User: How does a small protein grip a sheet surface where oily aromatic rings lie beside acidic and polar side chains?

Expert: It has to cover the rings while giving the polar groups partners to replace water. The target here is a collagen-like protein from Pontibacter, and the binder is a 75-residue minibinder. All structures and outcomes discussed are computed, and none comes from an experiment.

User: These are the sequences.

Target: MVLAIALGHTACEGDEGPPGPAGAAGAQGPAGPAGPQGQPGESGAARVLDFSVDFEADTAGNYSTGINFAETENFDLTILDSDVVLVYALAGAIDDPEDPESSLLFWSPLPQTYNLEGGGTATYNYAYSRLFLFLFLQSGANLADFPALTDDQVFRLVVVPGDLLNGRKANPTVDLNNYEEVIKYYNIDDSVVRKIQVK

Starting binder: SEVEEQENAIIIRLDDRFYLVDLDNLWVYRFDEEKMRSIGSVEMSGALVGWEITDDSVTAYFADGSSKTFDKSAQ

Predicted complex (target, then binder):
Amino acid sequence: MVLAIALGHTACEGDEGPPGPAGAAGAQGPAGPAGPQGQPGESGAARVLDFSVDFEADTAGNYSTGINFAETENFDLTILDSDVVLVYALAGAIDDPEDPESSLLFWSPLPQTYNLEGGGTATYNYAYSRLFLFLFLQSGANLADFPALTDDQVFRLVVVPGDLLNGRKANPTVDLNNYEEVIKYYNIDDSVVRKIQVK
Amino acid sequence: SEVEEQENAIIIRLDDRFYLVDLDNLWVYRFDEEKMRSIGSVEMSGALVGWEITDDSVTAYFADGSSKTFDKSAQ
């Protein structure tokens, strides 16, 4: 029994592939045209970055990691107090039906909870300031038994300047939990996204 | 000392110590800035309703009237 089903697989051989993103893609078209017009302005464009991390246990057995923005090699982003930081976990990948040498990636927002084989759950979550991104993995299980959840975990960071959100993340005009809506609304080019390994 | 509130978390800086209050899973973590990970954590007894910050401590207050103090010697 696979408890972490959010990570899809390439079961698209002889088949049209796994379900599309959010399942709702088949029933509903893209977000409406009410989003920002044209390209982002001068400063304050939204930015996207992939990163991989290892989670490590503390003395209570809780797993965490993080990014010090100023001191992490190749991070190369400046985060302001007014920015909104969004983190998504890779939920799945299928072969691109229009380009067999590429994958279509599916992103689920944090927090994300998985059922564990053998019972119990594990939840990824994050918090941030202008200086740090904190990532933590909470479970009642002994996660030393689950290195697939703690090692080489990949996330996508999206930074939205506060002026694009009118300075308030609590009441956006777009569903920030829907990765495809965010990318479309803020006109983010995610066709090639830089990836770093955080040590 | 500084406090930053987010939808799912609260970050507290007390001198060179960072505390993360996870409001979804009800845990408090102490993060080490150099290791960029938690070096200790405790479970909250219920919903957080407030806190008090001093030079040497942070006290969390919970809806059931209980509290938990984090200080240099305890955490």
């Amino acid at each position: 029994m696979v408890l972490a089903i959010a990570l899809g697989h390439t079961a698209c051989e002889g088949d049209e592939g796994p379900p599309g993103p959010a399942g709702a893609a088949g029933a509903q078209g893209p977000a409406g045209p009410a989003g920002p017009q044209g390209q982002p302005g001068e400063s304050g464009a939204a930015r996207v970055l992939d990163f991989s991390v290892d989670f490590e246990a503390d003395t209570a057995g809780n797993y965490s990691t993080g990014i010090n923005f100023a001191e992490t090699e190749n991070f190369d982003l400046t985060i302001l107090d007014s920015d909104v930081v969004l983190v998504y976990a890779l939920a799945g990948a299928i072969d691109d039906p229009e380009d067999p040498e590429s994958s279509l990636l599916f992103w689920s927002p944090l927090p994300q909870t998985y059922n564990l084989e053998g019972g119990g759950t594990a939840t990824y979550n994050y918090a941030y300031s202008r200086l740090f991104l904190f990532l933590f993995l909470q479970s009642g299980a002994n996660l030393a038994d689950f290195p697939a959840l703690t090692d080489d975990q990949v996330f996508r960071l999206v930074v939205v300047p506060g002026d694009l959100l009118n300075g308030r993340k609590a009441n956006p005009t777009v569903d920030l939990n829907n990765y495809e809506e965010v990318i479309k609304y803020y006109n983010i080019d995610d066709s090639v996204v830089r990836k770093i390994q955080v040590k | 000392s500084e406090v930053e509130e987010q939808e799912n978390a609260i970050i507290i800086r007390l001198d060179d110590r960072f505390y993360l209050v996870d409001l979804d899973n009800l845990w408090v973590y102490r993060f080490d800035e150099e290791k960029m990970r938690s070096i200790g954590s405790v479970e909250m007894s219920g919903a957080l309703v407030g806190w008090e910050i001093t030079d040497d401590s942070v006290t969390a207050y919970f809806a059931d009237g209980s509290s938990k103090t984090f200080d240099k010697s305890a955490q």

Each variant edits the running best, initially the starting binder, and is compared with it. What does D24Y+R37Y do? The binder's loop residue D24 grazes target N125, while R37, in strand 5, lies against target E56 and forms a salt bridge with it.

Expert: The variant is predicted to bind far more weakly, with no reliable pose. Tyrosine cannot replace arginine's positive charge, a plausible cause, though the two edits cannot be separated here.

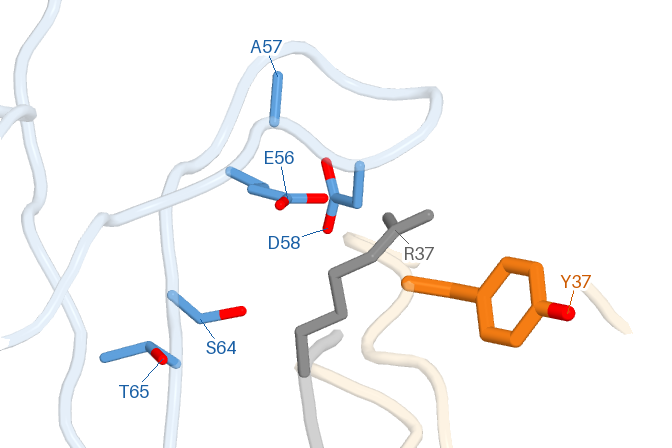
R37Y is overlaid on the earlier pose near target E56 and D58, with the old side chain gray, the new one orange and target residues blue. Each close-up shows one of several predicted models, with close polar atoms joined by dashes; the text counts only contacts that most of the models share.

User: What about R37F+I39V? R37 pairs with target E56, and I39, in the same strand, brushes target D58 and T59.

Expert: This pair is computed to be highly unfavorable, and no dependable complex emerges. The charge is again removed beside an acidic patch, although shortening I39 may contribute.

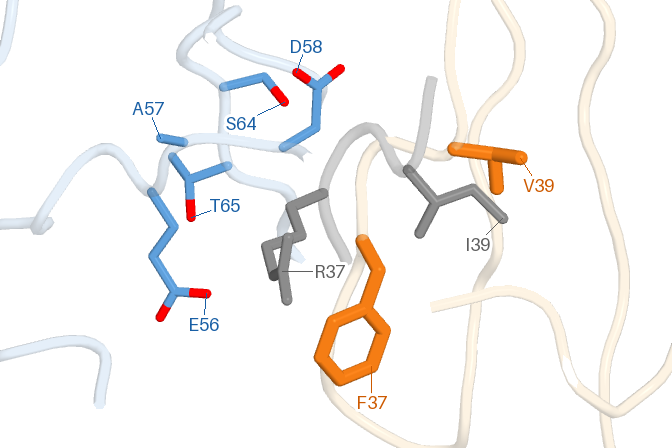
R37F+I39V is shown near target E56, D58 and T59's neighbor A57.

User: In the binder's strand 1, Q6 rests on target Y128 and hydrogen bonds to its backbone. How does Q6P fare?

Expert: It is expected to reduce affinity sharply, leaving the pose uncertain. Proline lacks glutamine's side-chain amide and has no backbone NH, so it may both remove a contact and distort the strand.

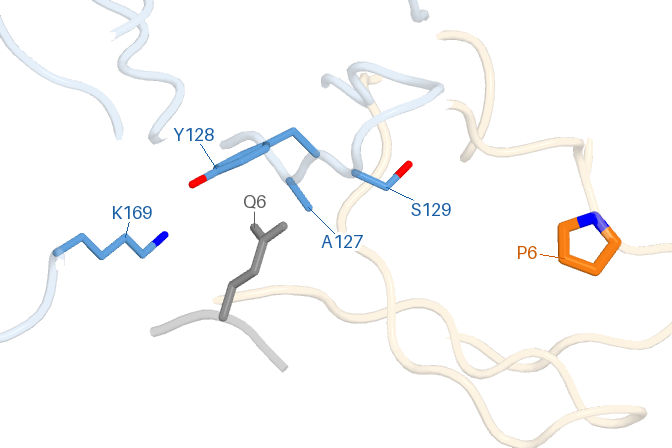
Q6P is overlaid on the earlier pose near target Y128 and S129.

User: And E7N, at a loop position with no lasting target contact?

Expert: Predicted binding is essentially unchanged, so the edit is not kept. The pose moves and N7 touches target Y126, apparently to little benefit.

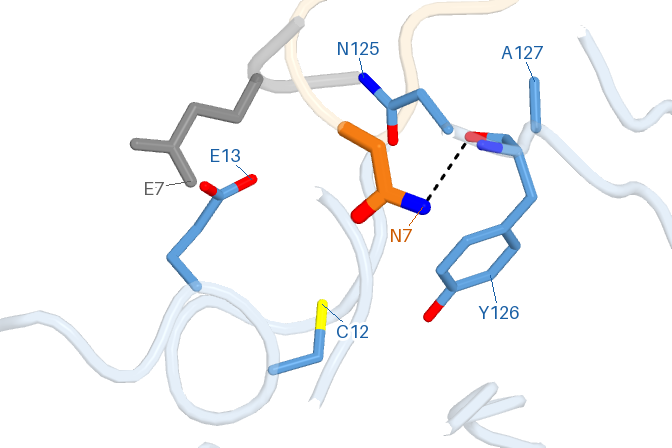
E7N is shown near target Y126, with the old binder overlaid on the new pose.

User: Consider L20F+F31L. The binder's L20, in strand 3, contacts target F134 and F136, and F31, in strand 4, contacts target S64 and F134.

Expert: The variant is predicted to bind much worse and has no trustworthy pose. The swap preserves overall composition, which suggests that shape matters around target F134. Either edit could be responsible.

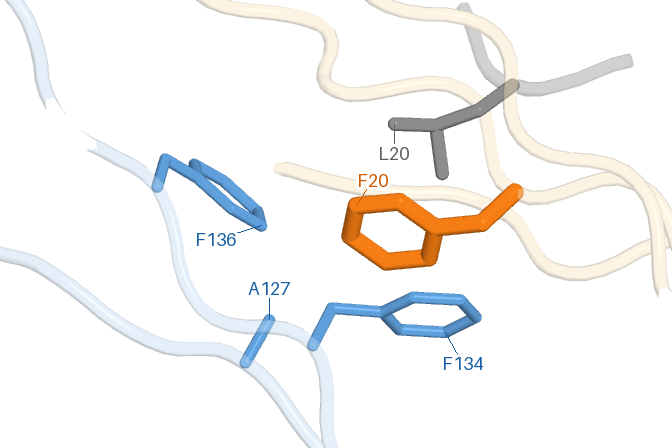
L20F is shown beside target A127, F134 and F136.

User: What happens with R37I alone, at the binder position that pairs with target E56?

Expert: A large loss of affinity is predicted, with no settled pose. This isolates position 37. Isoleucine suits strands, but like tyrosine and phenylalanine it is uncharged, so the missing salt bridge is the likely common problem.

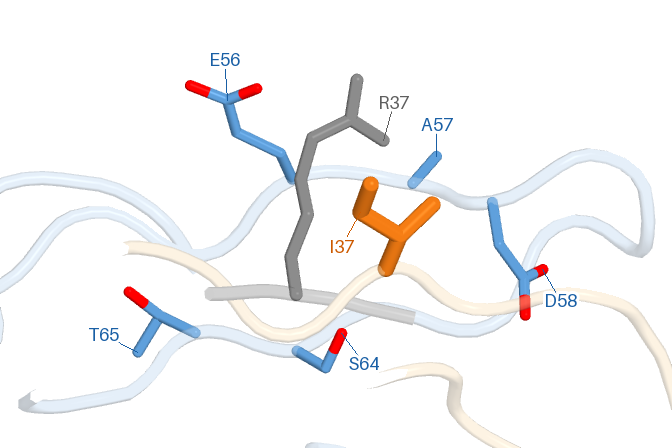
R37I is overlaid on the earlier pose near target E56 and D58.

User: What about S41N? In strand 5, S41 hydrogen bonds to target D58 and N62, and its backbone also bonds to D58.

Expert: The edit is computed to be strongly unfavorable, and the binder cannot be placed reliably. Asparagine is polar too, but probably too long to reproduce the compact network around serine's hydroxyl.

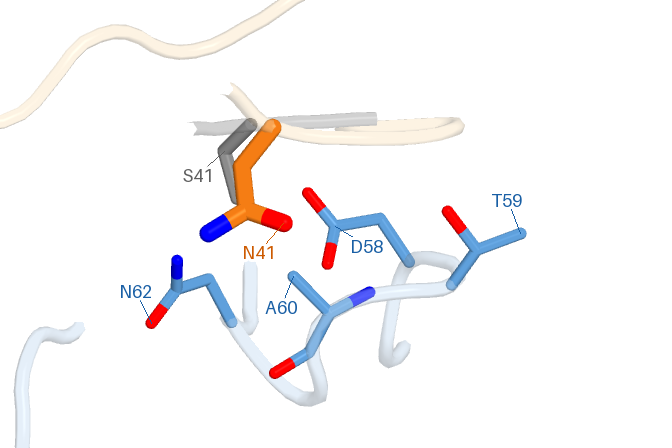
S41N is overlaid on the earlier pose near target D58 and N62.

User: W51, in the binder's strand 6, makes no persistent contact with the target. Does W51Y matter?

Expert: It is predicted to bind more tightly and becomes the running best. The pose shifts, yet Y51 also stays clear of the target, so its contacts do not explain the gain.

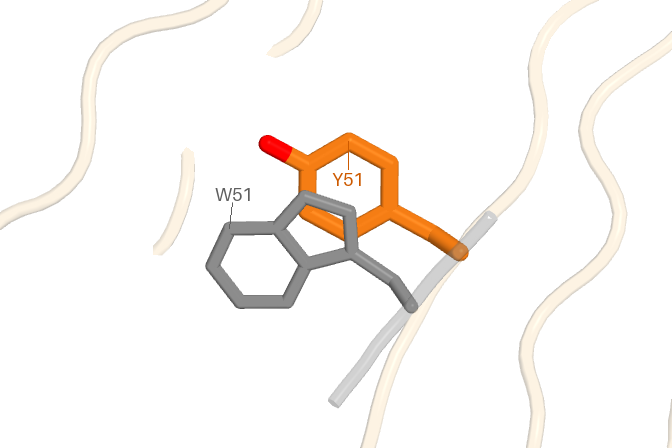
W51Y is shown with no target residue close enough to draw.

User: How does R37I fare in this background, where R37 pairs with target E56 and also hydrogen bonds to the backbone of target A57?

Expert: Once more, it is expected to reduce affinity greatly, and no credible pose results. Isoleucine can supply neither polar interaction, which supports the earlier inference.

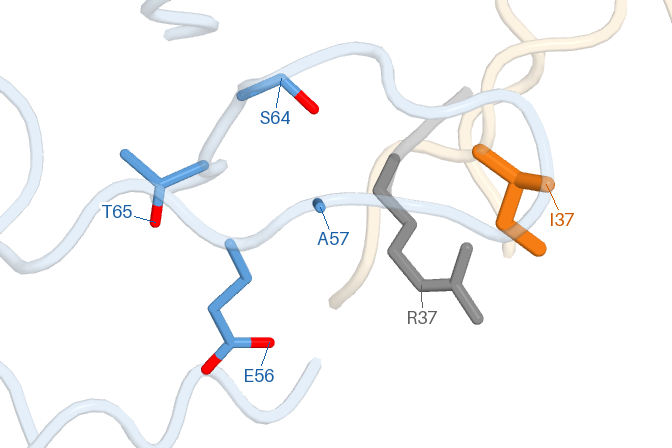
R37I is shown near target E56, A57 and S64.

User: What of F31P, replacing the ring that lies against target S64 and F134?

Expert: Much weaker binding is predicted, without a well-defined complex. Proline probably disturbs strand 4, and like the earlier leucine it removes an aromatic surface next to target F134.

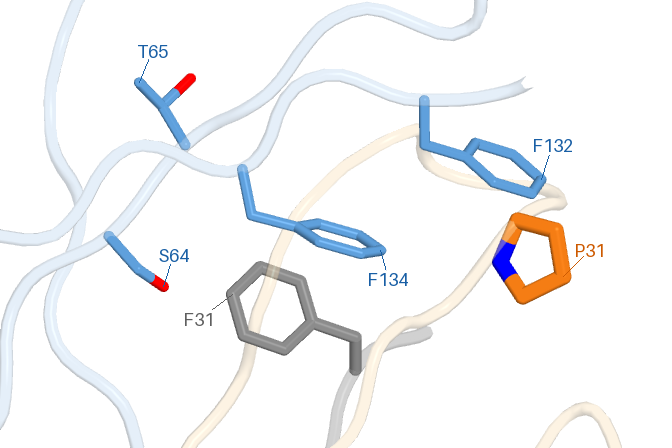
F31P is overlaid on the earlier pose near target S64 and F134.

User: And S38P? In strand 5, S38 touches and hydrogen bonds to target D58, while its backbone bonds to target S64.

Expert: This edit is expected to enhance affinity, and it joins W51Y in the running best. P38 gives up those hydrogen bonds but nestles against target E56, D58 and S64. The binder's I39 gains a backbone-to-backbone hydrogen bond with target T59, while binder F18 and F31 gain contact with target F134 and T65, respectively. Proline may hold this stretch in a shape that suits the target.

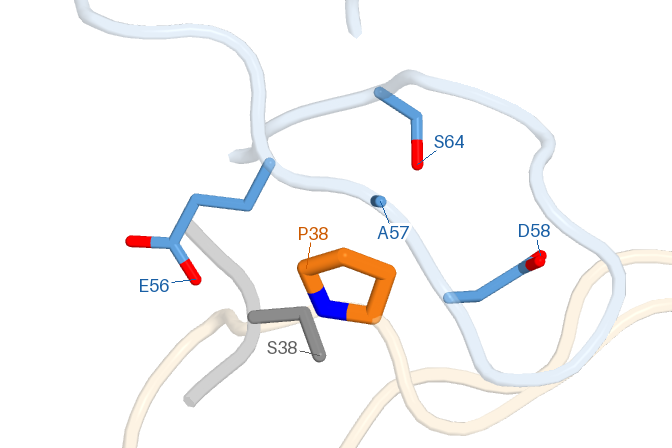
S38P is shown beside target E56, D58 and S64.

User: How about F18I+E33Y? The binder's F18, in strand 3, lies on target F132 and F134, and its loop residue E33 has no stable contact in the running best.

Expert: The pair is predicted to bind better, so both edits carry forward. I18 retains both phenylalanine partners, and Y33 now rests on target F132. As the pose shifts, binder E4 gains a hydrogen bond to target S129 and contact with L131. Binder Q6 and N8 lose their bonds to the backbone of target Y128 and Y126, and binder I11 leaves target A127. Better coverage of F132 is a plausible reason, but neither edit can be credited alone.

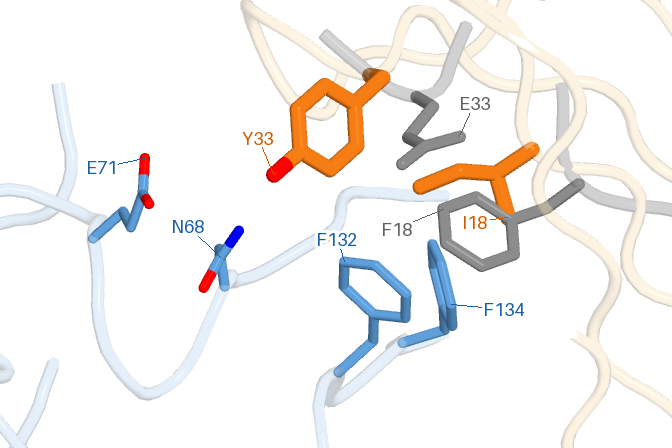
F18I+E33Y is shown around target F132 and F134.

User: What does V21I do, at a strand 3 position without regular target contact?

Expert: It leaves predicted affinity about the same and is not retained. The pose shifts, but I21 likewise finds no partner on the target.

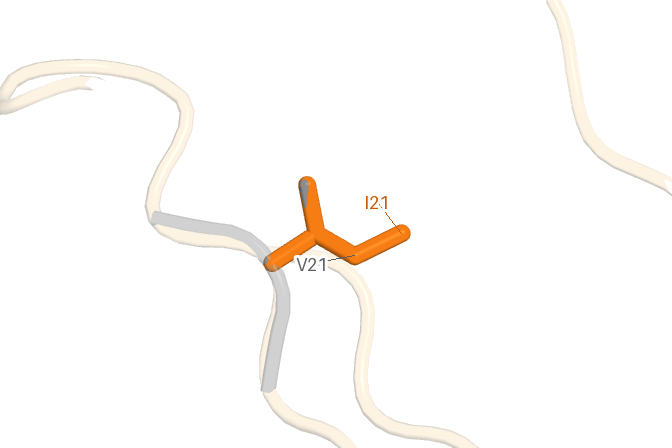
V21I is shown with no target residue near enough to appear.

User: And L20W, where the binder's leucine meets target F134 and F136?

Expert: The variant is predicted to bind more weakly, so L20 stays. W20 keeps target F134 and reaches A127 and Y128, but loses F136. In the shifted pose, binder Q6 regains its bond to target Y128 and binder F31 touches target T65, while binder E4 loses target L131. Together with the variant containing L20F, this suggests that a large ring fits poorly here.

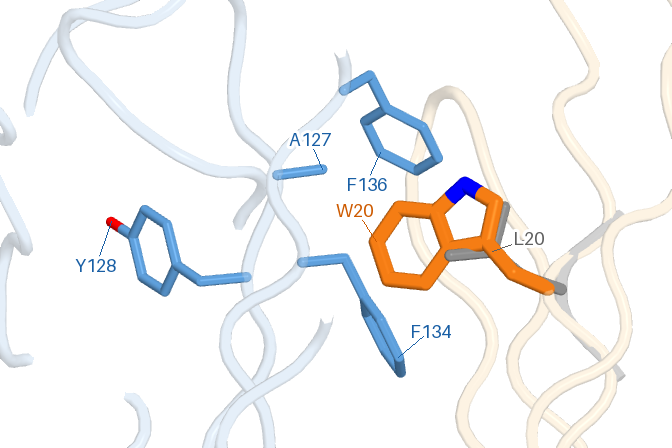
L20W is shown near target Y128, F134 and F136, with the old binder overlaid on the new pose.

User: What about M36F? In strand 5, M36 contacts target G66, I67, N68, F132 and F134, and forms a backbone-to-backbone hydrogen bond with G66.

Expert: It is computed to be unfavorable and is dropped. F36 touches the same residues, but the backbone bond disappears and the pose moves. Binder F31 gains target T65, whereas binder Y29 loses target N62 and binder P38 loses target D58 and S64. Flexible methionine probably fills this space while letting the strands pair, which a rigid ring may prevent.

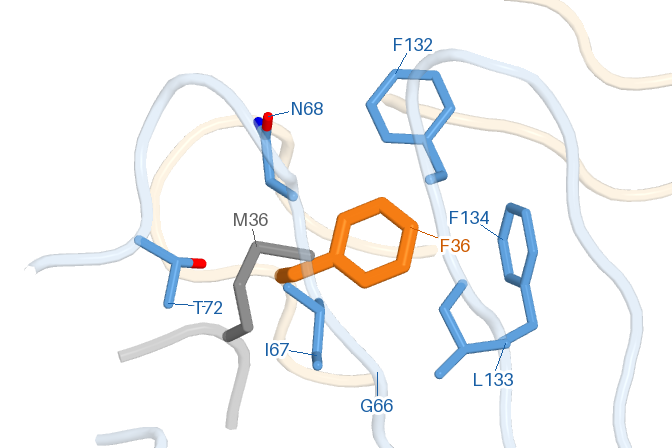
M36F is shown among target G66, I67, N68, F132 and F134.

User: Which design is best overall?

Expert: The one carrying F18I+E33Y+S38P+W51Y. It is predicted to bind far more tightly than the starting binder, with a confidently modelled interface.

Its sequence is: SEVEEQENAIIIRLDDRIYLVDLDNLWVYRFDYEKMRPIGSVEMSGALVGYEITDDSVTAYFADGSSKTFDKSAQ

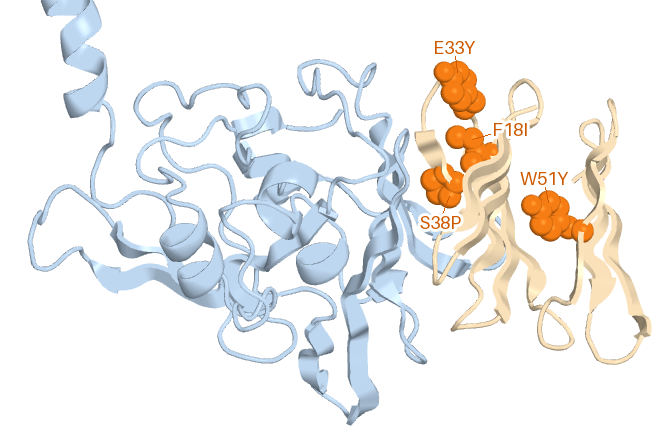
The final complex has the target in pale blue, the binder in pale orange and the side chains that differ from the start as orange spheres.

User: What does this target want from a binder?

Expert: The predictions favor a fitted hydrophobic cover over target F132, F134 and F136, supplied by binder I11, I18, L20, Y29, F31, Y33 and M36. Leucine is preferred to tryptophan at 20 and methionine to phenylalanine at 36, while 31 appears to need its ring.

Along strand 5, they favor positively charged R37 opposite target E56, proline at 38, and a small hydroxyl at 41 for target D58 and N62. Backbone bonds from binder M36 and I39 to target G66 and T59 fasten this edge. Elsewhere, binder N25 and Y29 hydrogen bond to target Q138, and tyrosine is favored at 51 for reasons the contacts leave open.

They argue against hydrophobic replacements at 37, asparagine at 41, proline at 6 or 31, and extra bulk where a smaller side chain already fits.